Mutating a nanobody against Streptomyces SsgA

A phenylalanine sits among acidic and aliphatic side chains on a helical surface of SsgA, a sporulation protein from Streptomyces. That surface and the proline-rich loop beside it form our target site, and the binder is a nanobody. All structures and binding outcomes here are computed, not measured by experiment.

Target sequence: MSALRRQERQDGAVVRTVERELEFELVQPSRPGAPHPVGVPTRLLYRTDEPGSVRLAFHIESGAPVEWVVERDLLIEGVFRPTGEGEVQVWPSRGDGGRPLVCLALDSPFGRAVLCAPMEPVKAWLERTVILVPPAQDPLPPPTSDDDGDEDGDGDGDGPG

Starting nanobody: QVQLVESGGALVQPGGSLRLSCAASGFTSSTIEMRWYRQAPGKEREWVAGIDLRLDIPSYEDSVKGRFTISRDDARNTVYLQMNSLKPEDTAVYYCAKIDLTRSGQRKYYWGQGTQVTVSS

The two are predicted to dock like this:
Amino acid sequence: MSALRRQERQDGAVVRTVERELEFELVQPSRPGAPHPVGVPTRLLYRTDEPGSVRLAFHIESGAPVEWVVERDLLIEGVFRPTGEGEVQVWPSRGDGGRPLVCLALDSPFGRAVLCAPMEPVKAWLERTVILVPPAQDPLPPPTSDDDGDEDGDGDGDGPG
Amino acid sequence: QVQLVESGGALVQPGGSLRLSCAASGFTSSTIEMRWYRQAPGKEREWVAGIDLRLDIPSYEDSVKGRFTISRDDARNTVYLQMNSLKPEDTAVYYCAKIDLTRSGQRKYYWGQGTQVTVSS
Repeated sequence: MSALRRQERQDGAVVRTVERELEFELVQPSRPGAPHPVGVPTRLLYRTDEPGSVRLAFHIESGAPVEWVVERDLLIEGVFRPTGEGEVQVWPSRGDGGRPLVCLALDSPFGRAVLCAPMEPVKAWLERTVILVPPAQDPLPPPTSDDDGDEDGDGDGDGPG
Repeated sequence: QVQLVESGGALVQPGGSLRLSCAASGFTSSTIEMRWYRQAPGKEREWVAGIDLRLDIPSYEDSVKGRFTISRDDARNTVYLQMNSLKPEDTAVYYCAKIDLTRSGQRKYYWGQGTQVTVSS
């Protein structure tokens, strides 16, 4: 059961959270010696007042966790195909015995980390976030008719424009 | 080039049913969601239902939950809106929308021209 305790109204909506705890494997780059997967307790957090983002808190050592804020769409897309062009890259992978994994690369000034988790718990948590706050709650953008790209108008049979 | 063609709108009595279709041509592999919106005369366009194509999760506006069902046909790049137990307040032009996610993470929206649904005795 996710913690739905935070109830804060800004515009008539109740603010809720969806949390999941699981273990990521820290996959280190191969060097002389084999990779050293290290289990990293991780908290996944989604807040309804930040509907486009998710928070990942990695407990690598006994100090404060390392927290990353990631676009929800980026993480969802990364479950199905490699995605990301910046500090965060996400891709599906497979572990021993073909077990589905989802992997993240996190680039910081201090170096690059790669972490992987079983796909199903991450996907299930993302599904709960989408059920709670569908992506369709964003404002309706205008049609792209002022975009002079390769878009054409539909519905009235008019070509480009 | 993406085109969306809605069909299935009609005049129906209260309590009746309709099935709307939205056929997309020029499908791209970057589509993340298909949605239905509606606009009643003198009102703003409002979201009705959507389906996240990556997670296969439907979602619904509160007033239509239990009466409307969104579904998809992957082979035809088509989504449907089955509308049951129709009420006069469901009267509107219904629009289909297709949402793509670009490689840079930007959402791109495509719209159909709409199909009229009228619920009247």

Numbering runs sequentially along each chain, with no antibody scheme. At the start, CDR2 lies against the target's helices around Phe80, CDR3 reaches target Asp73 and Glu77, and framework residues meet the loop from target Pro134 to Pro143. Each mutant is made from the running best and compared with it.

1. The binder with Ile32Lys should bind the target about as avidly as the running best. In CDR1, Ile32 only grazes target Asp73 and Glu77, whereas lysine forms a salt bridge with Asp73. However, the pose shifts and binder Tyr109 loses its hydrogen bond to target Asp138, which may cancel the gain. The mutation is not kept.

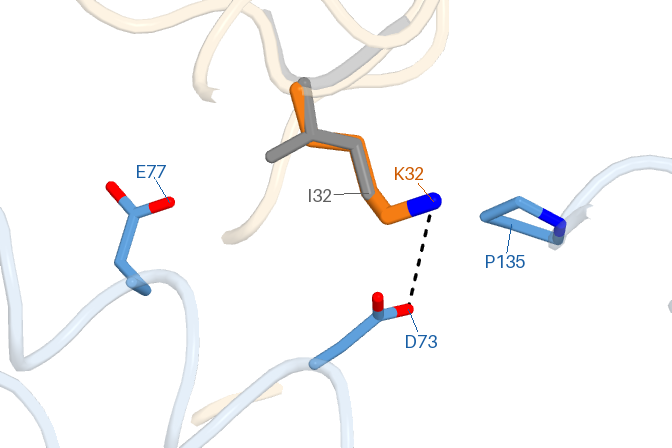
Ile32Lys, with the old side chain in gray, the new one in orange, and target Asp73, Glu77 and Pro135 in blue. Dashes in these pictures mark polar contacts in a single prediction; only those that persist from model to model count as bonds in the text.

2. When you put Arg35Leu into the binder, predicted affinity roughly holds. This CDR1 arginine pairs with target Asp138 and hydrogen-bonds to the backbone of Pro135; leucine retains only the packing against target Ala136. Binder Tyr109 also trades its bond to Asp138 for contact with target Leu140. The polar links appear dispensable, but without a gain Arg35 stays.

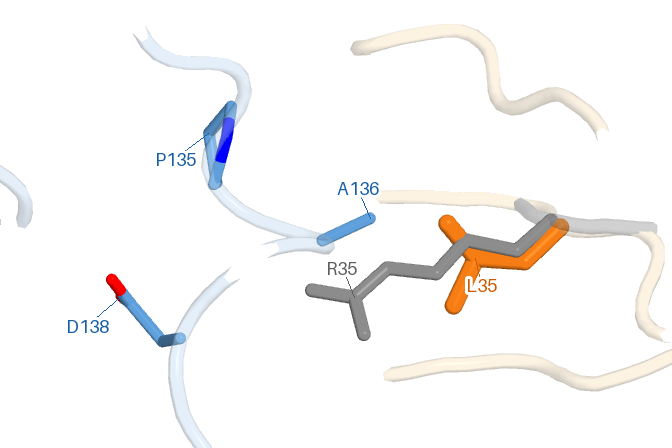
Arg35Leu beside target Pro135, Ala136 and Asp138.

3. For Gln106Arg, predicted affinity is essentially unaltered. Gln106 in CDR3 has no steady partner, and arginine merely brushes Asp154 and Gly161 in the target's acidic tail. A complementary charge probably adds little when the contact is so loose. Gln106 remains.

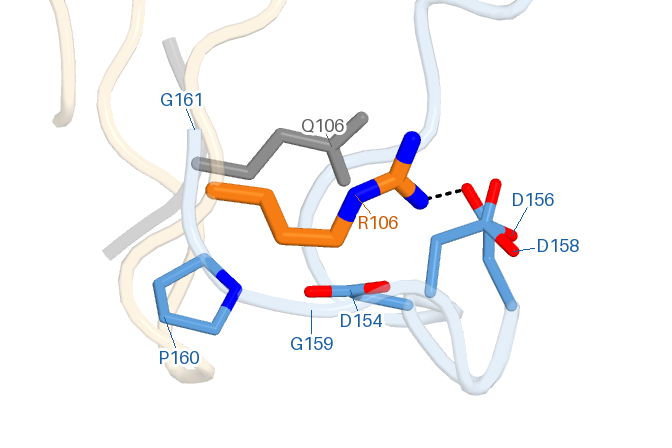
Gln106Arg with target Asp154, Asp156, Asp158 and Gly161.

4. If Ser30Trp is introduced, the computed verdict is no real change. Ser30 in CDR1 scarcely reaches target Arg81, while tryptophan rests against both Arg81 and Thr83. Covering these polar loop residues with a large ring brings no evident benefit, so serine is retained.

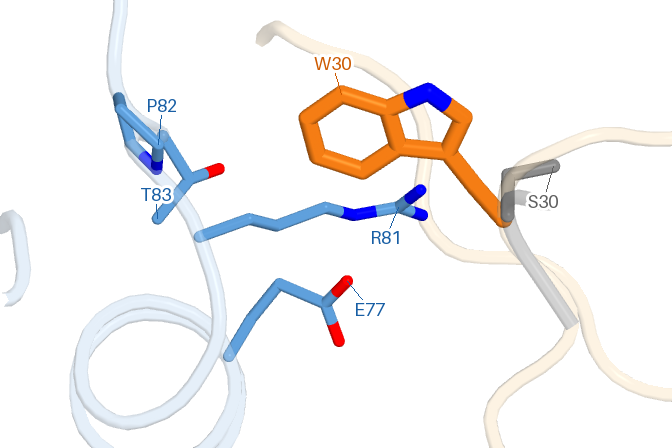
Ser30Trp near target Glu77, Arg81, Pro82 and Thr83.

5. The Arg103Tyr mutant is predicted to be a weaker binder than the running best. Arg103 in CDR3 lightly touches target Glu85; tyrosine finds no lasting contact, and the pose moves. Losing a positive charge near an acidic surface may be the cost. The mutation is dropped.

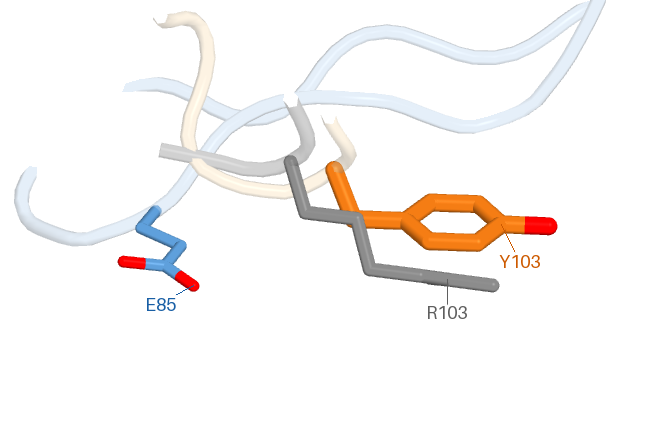
Arg103Tyr with target Glu85.

6. The binder with Leu55Val should bind far less avidly than the running best. Leu55 in CDR2 nestles among target Ile76, Phe80, Lys123, Glu127 and Val130, whose nonpolar atoms suit a hydrophobic side chain. With valine, no reliable pose emerges. Shorter and branched nearer the backbone, it probably cannot fill the same space, and leucine stays.

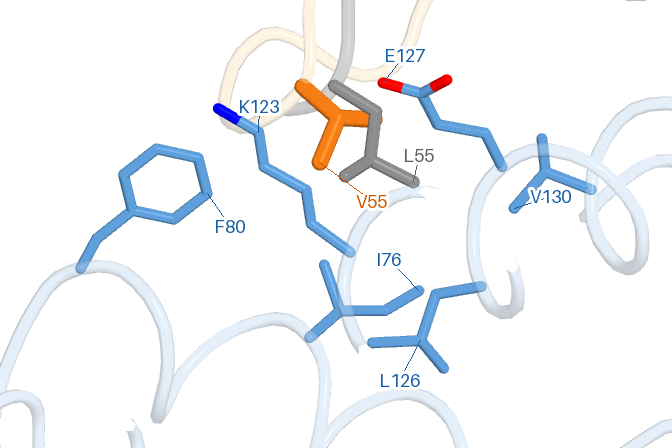
Leu55Val among target Ile76, Phe80, Lys123, Leu126, Glu127 and Val130.

7. When you put Leu55Met into the binder, predicted affinity falls. Methionine keeps most of leucine's partners but exchanges target Val130 for Leu126 as the pose adjusts. Together with the valine result, this suggests that the patch selects for shape as well as hydrophobicity. Leu55 is again retained.

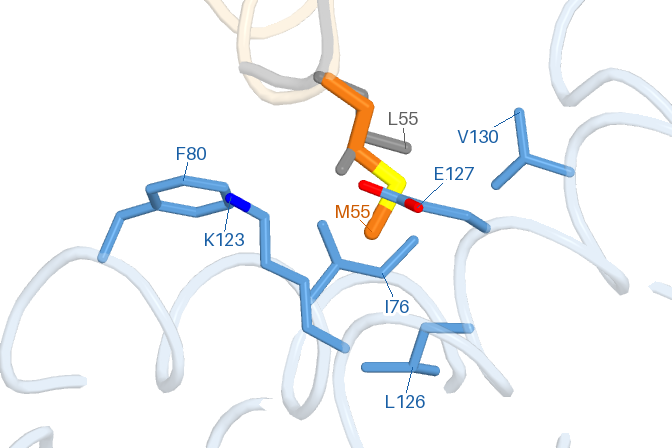
Leu55Met among target Ile76, Phe80, Lys123, Leu126, Glu127 and Val130.

8. For Ile57Asp, modelled affinity is severely compromised. Ile57 in CDR2 lies against target Glu127, Val130 and Ile131, and the mutant cannot be placed with confidence. Aspartate would bring a negative charge against two hydrophobic residues and another acid, a likely reason for the loss. Isoleucine stays.

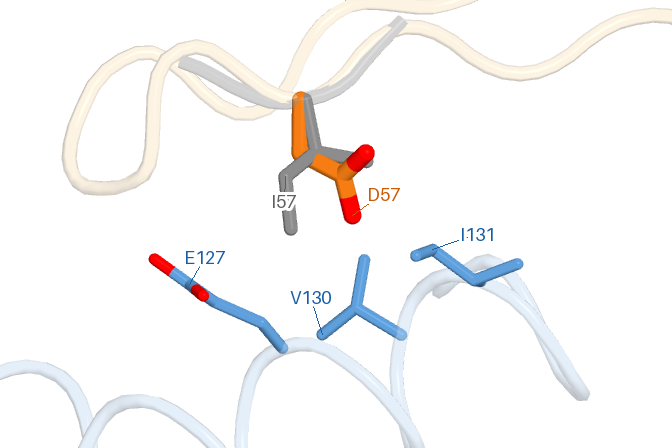
Ile57Asp laid onto the earlier design's pose, with target Glu127, Val130 and Ile131.

9. If Leu101His is introduced, the predicted verdict is impaired binding. Leu101 in CDR3 packs against target Asp73 and Glu77. Histidine replaces that packing with a hydrogen bond to Asp73 in a shifted pose, and is not kept. Even beside acidic residues, a close nonpolar fit can apparently be worth more than a polar bond.

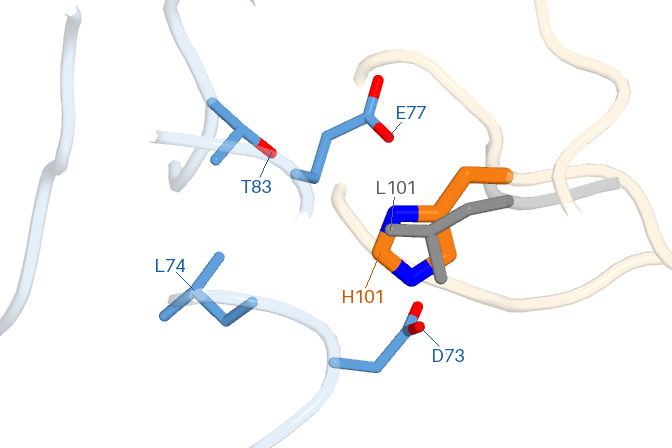
Leu101His near target Asp73, Leu74, Glu77 and Thr83.

10. The Lys108Gly mutant is predicted to be a stronger binder than the running best. Lys108 in CDR3 only skims target Asp150 and Glu151, and glycine has no regular partner, so the contacts do not explain the gain. The pose does shift, perhaps because glycine lets the loop settle differently. Lys108Gly is carried forward.

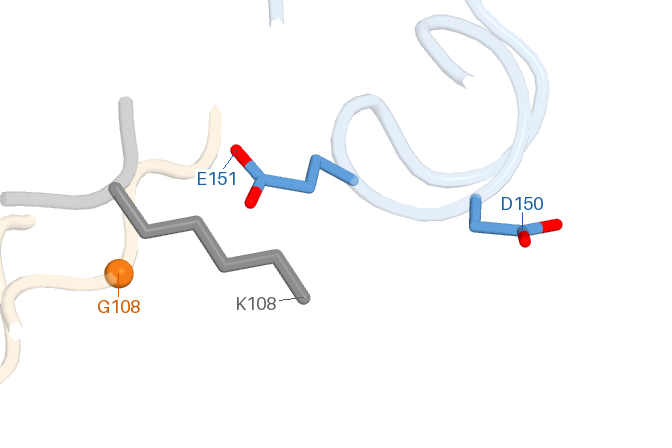
Lys108Gly with target Asp150 and Glu151.

11. The binder with Glu33Leu should bind less avidly than the running best. At this CDR1 position, glutamate and leucine both lean on target Pro135, leaving no clear cause in the contacts. A more hydrophobic side chain is not automatically a better neighbour for proline, and Glu33 remains.

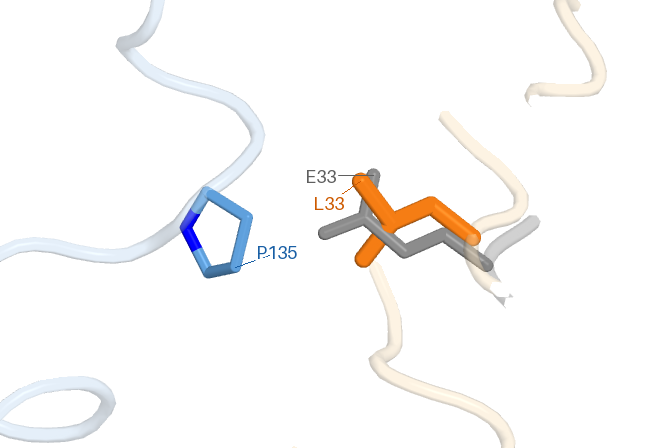
Glu33Leu beside target Pro135.

12. When you put Gly105Val into the binder, predicted affinity rises. Gly105 in CDR3 hardly meets target Thr83, whereas valine packs against target Asp73 and Leu74. As the pose shifts, binder Arg35 gains contacts with target Pro135 and Asp138, while binder Arg54 and Arg103 lose hydrogen bonds to the target's backbone. The added nonpolar packing plausibly helps, and Gly105Val joins Lys108Gly in the running best.

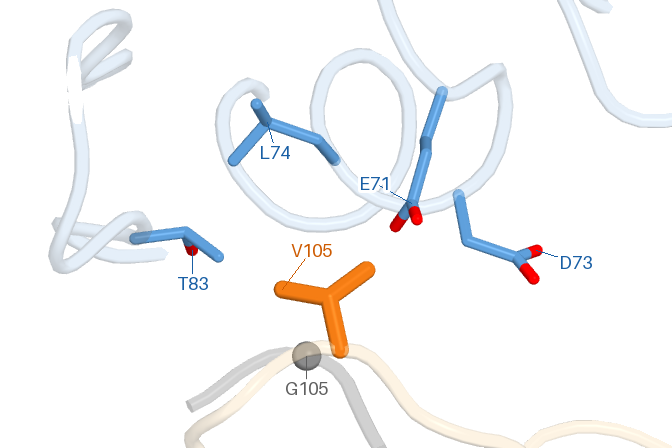
Gly105Val near target Glu71, Asp73, Leu74 and Thr83.

13. For Gln106Gly, expected affinity is badly compromised. The glutamine makes no consistent target contact, yet the glycine mutant has no dependable pose, so lost contacts cannot account for the result. Since arginine is tolerated here in an earlier background, glycine may make CDR3 too flexible. Gln106 stays.

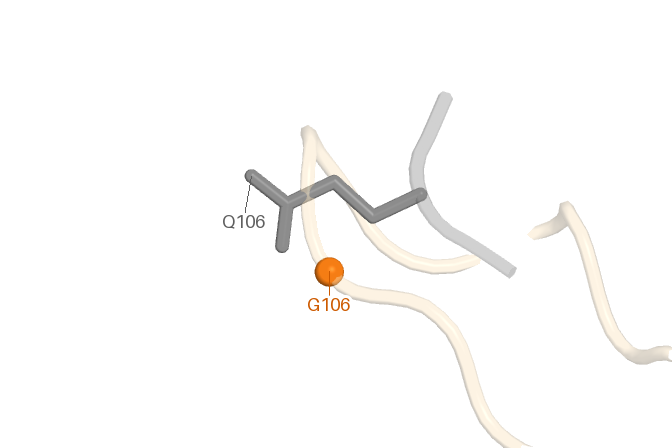
Gln106Gly, with no target residue close enough to be drawn.

14. If Asp56Gly is introduced, the computed verdict is a large impairment. Neither residue steadily touches the target, but the pose changes: among other rearrangements, binder Asp52 leaves target Val130 and binder Ile99 leaves target Leu140. Asp56 may shape the CDR2 turn that presents Leu55 and Ile57, and it is retained.

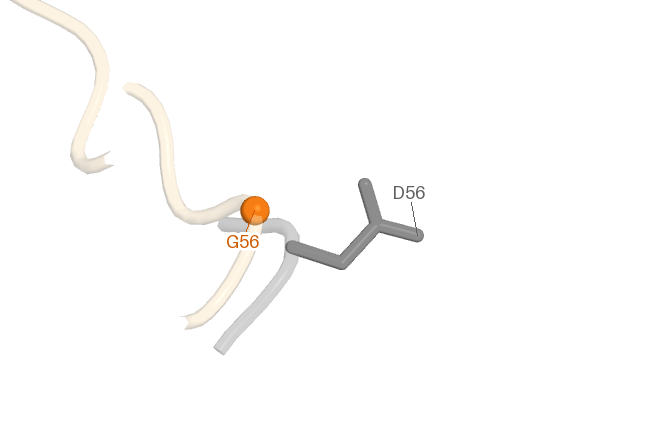
Asp56Gly, with no target residue near enough to appear.

15. The Arg54Leu mutant is predicted to be a much weaker binder than the running best. Arg54 in CDR2 forms salt bridges with target Asp73 and Glu77 and lies against Ile76. Leucine yields no trustworthy pose. It could offer packing but cannot pair with the acids, which suggests that charge matters here. Arginine stays.

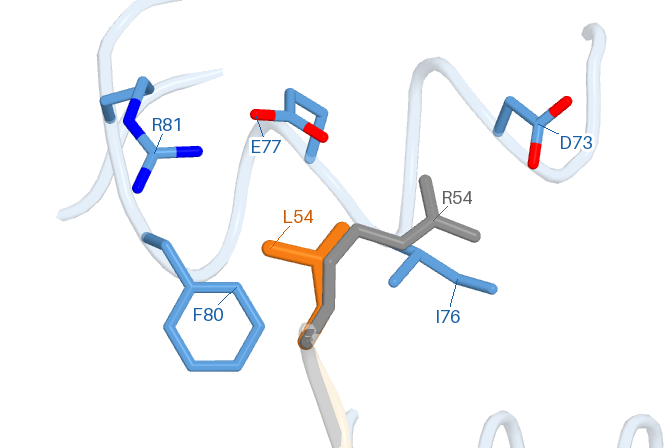
Arg54Leu laid onto the earlier design's pose, with target Asp73, Ile76, Glu77, Phe80 and Arg81.

16. The binder with Val105Leu should bind much less avidly than the running best. Valine touches both target Asp73 and Leu74, while leucine keeps only Leu74 in an altered pose. Glycine seems too small for this spot and leucine too long or differently branched, so valine remains.

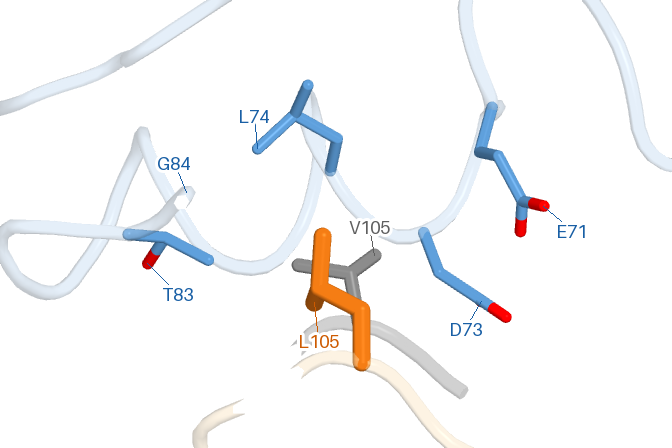
Val105Leu near target Glu71, Asp73, Leu74, Thr83 and Gly84.

17. When you put Asp52His into the binder, modelled affinity rises. Asp52 in CDR2 sits against target Val130; histidine makes only glancing contact with target Ile76, Val130 and Pro135. In the new pose, binder Ser59 meets target Pro134, while binder Arg35 gives up its bonds to target Asp138. The benefit may come from removing a negative charge from a nonpolar spot on an acidic target. Asp52His is carried forward.

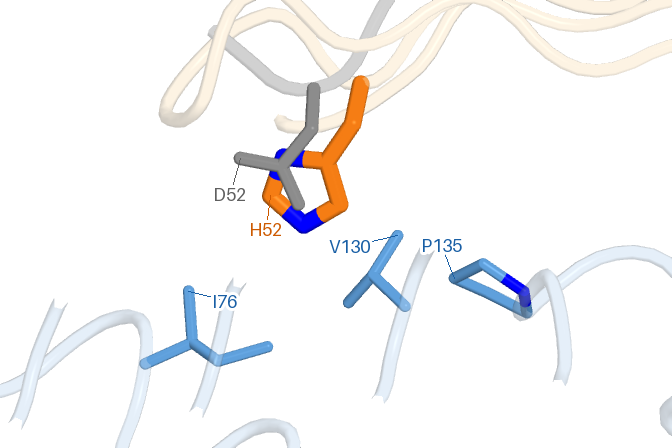
Asp52His with target Ile76, Val130 and Pro135.

18. For Leu101Asp, predicted affinity is heavily compromised. Aspartate gains a salt bridge with target Arg81, but loses leucine's packing against target Asp73 and Glu77 and puts a like charge near Glu77. Binder Arg107 also loses its salt bridge to target Glu71. As with histidine, lost packing is a likely cause, here probably worsened by repulsion. Leu101 stays.

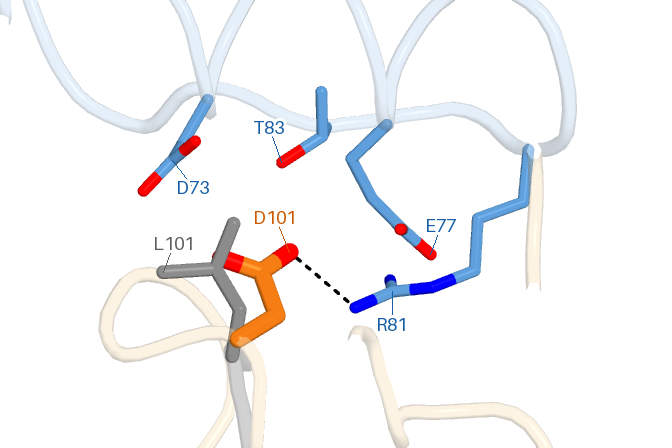
Leu101Asp near target Asp73, Glu77, Arg81 and Thr83.

The best design overall is Asp52His + Gly105Val + Lys108Gly. It is predicted to bind far better than the starting nanobody, and its interface is modelled with confidence.

Final sequence: QVQLVESGGALVQPGGSLRLSCAASGFTSSTIEMRWYRQAPGKEREWVAGIHLRLDIPSYEDSVKGRFTISRDDARNTVYLQMNSLKPEDTAVYYCAKIDLTRSVQRGYYWGQGTQVTVSS

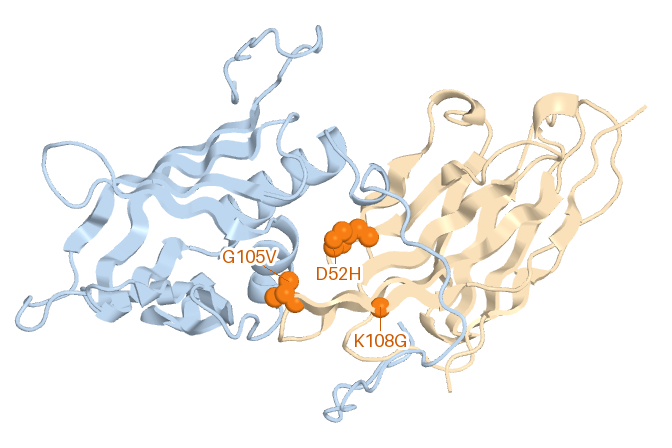
The whole final complex, with the target in pale blue, the binder in pale orange and the side chains that differ from the start as orange spheres.

Against this target, the predictions favor a binder whose CDR2 fits hydrophobic side chains closely to the helices: Leu55 against target Ile76, Phe80 and Val130, and Ile57 against target Val130 and Ile131. In CDR3 they favor leucine at 101, across target Asp73 and Glu77, and valine at 105, against target Leu74.

Positive binder residues surround this packing. Arg54 pairs with target Glu77, Arg103 with target Asp154, and Arg107 with target Glu71 and Asp73. The framework aromatics Tyr37, Trp47 and Trp111 cover the target's proline-rich loop, although they, like Arg107, are untested by mutation. Binder positions with little direct contact matter too: the predictions prefer histidine to aspartate at 52 and glycine to lysine at 108.

They disfavor acids at binder positions 57 and 101, removing the arginine at 54 or 103, leucine at 33, and glycine at 56 or 106. Even conservative swaps for Leu55 or Val105 lower predicted affinity, while extra peripheral contacts from positions 30, 32 and 106 leave it about the same.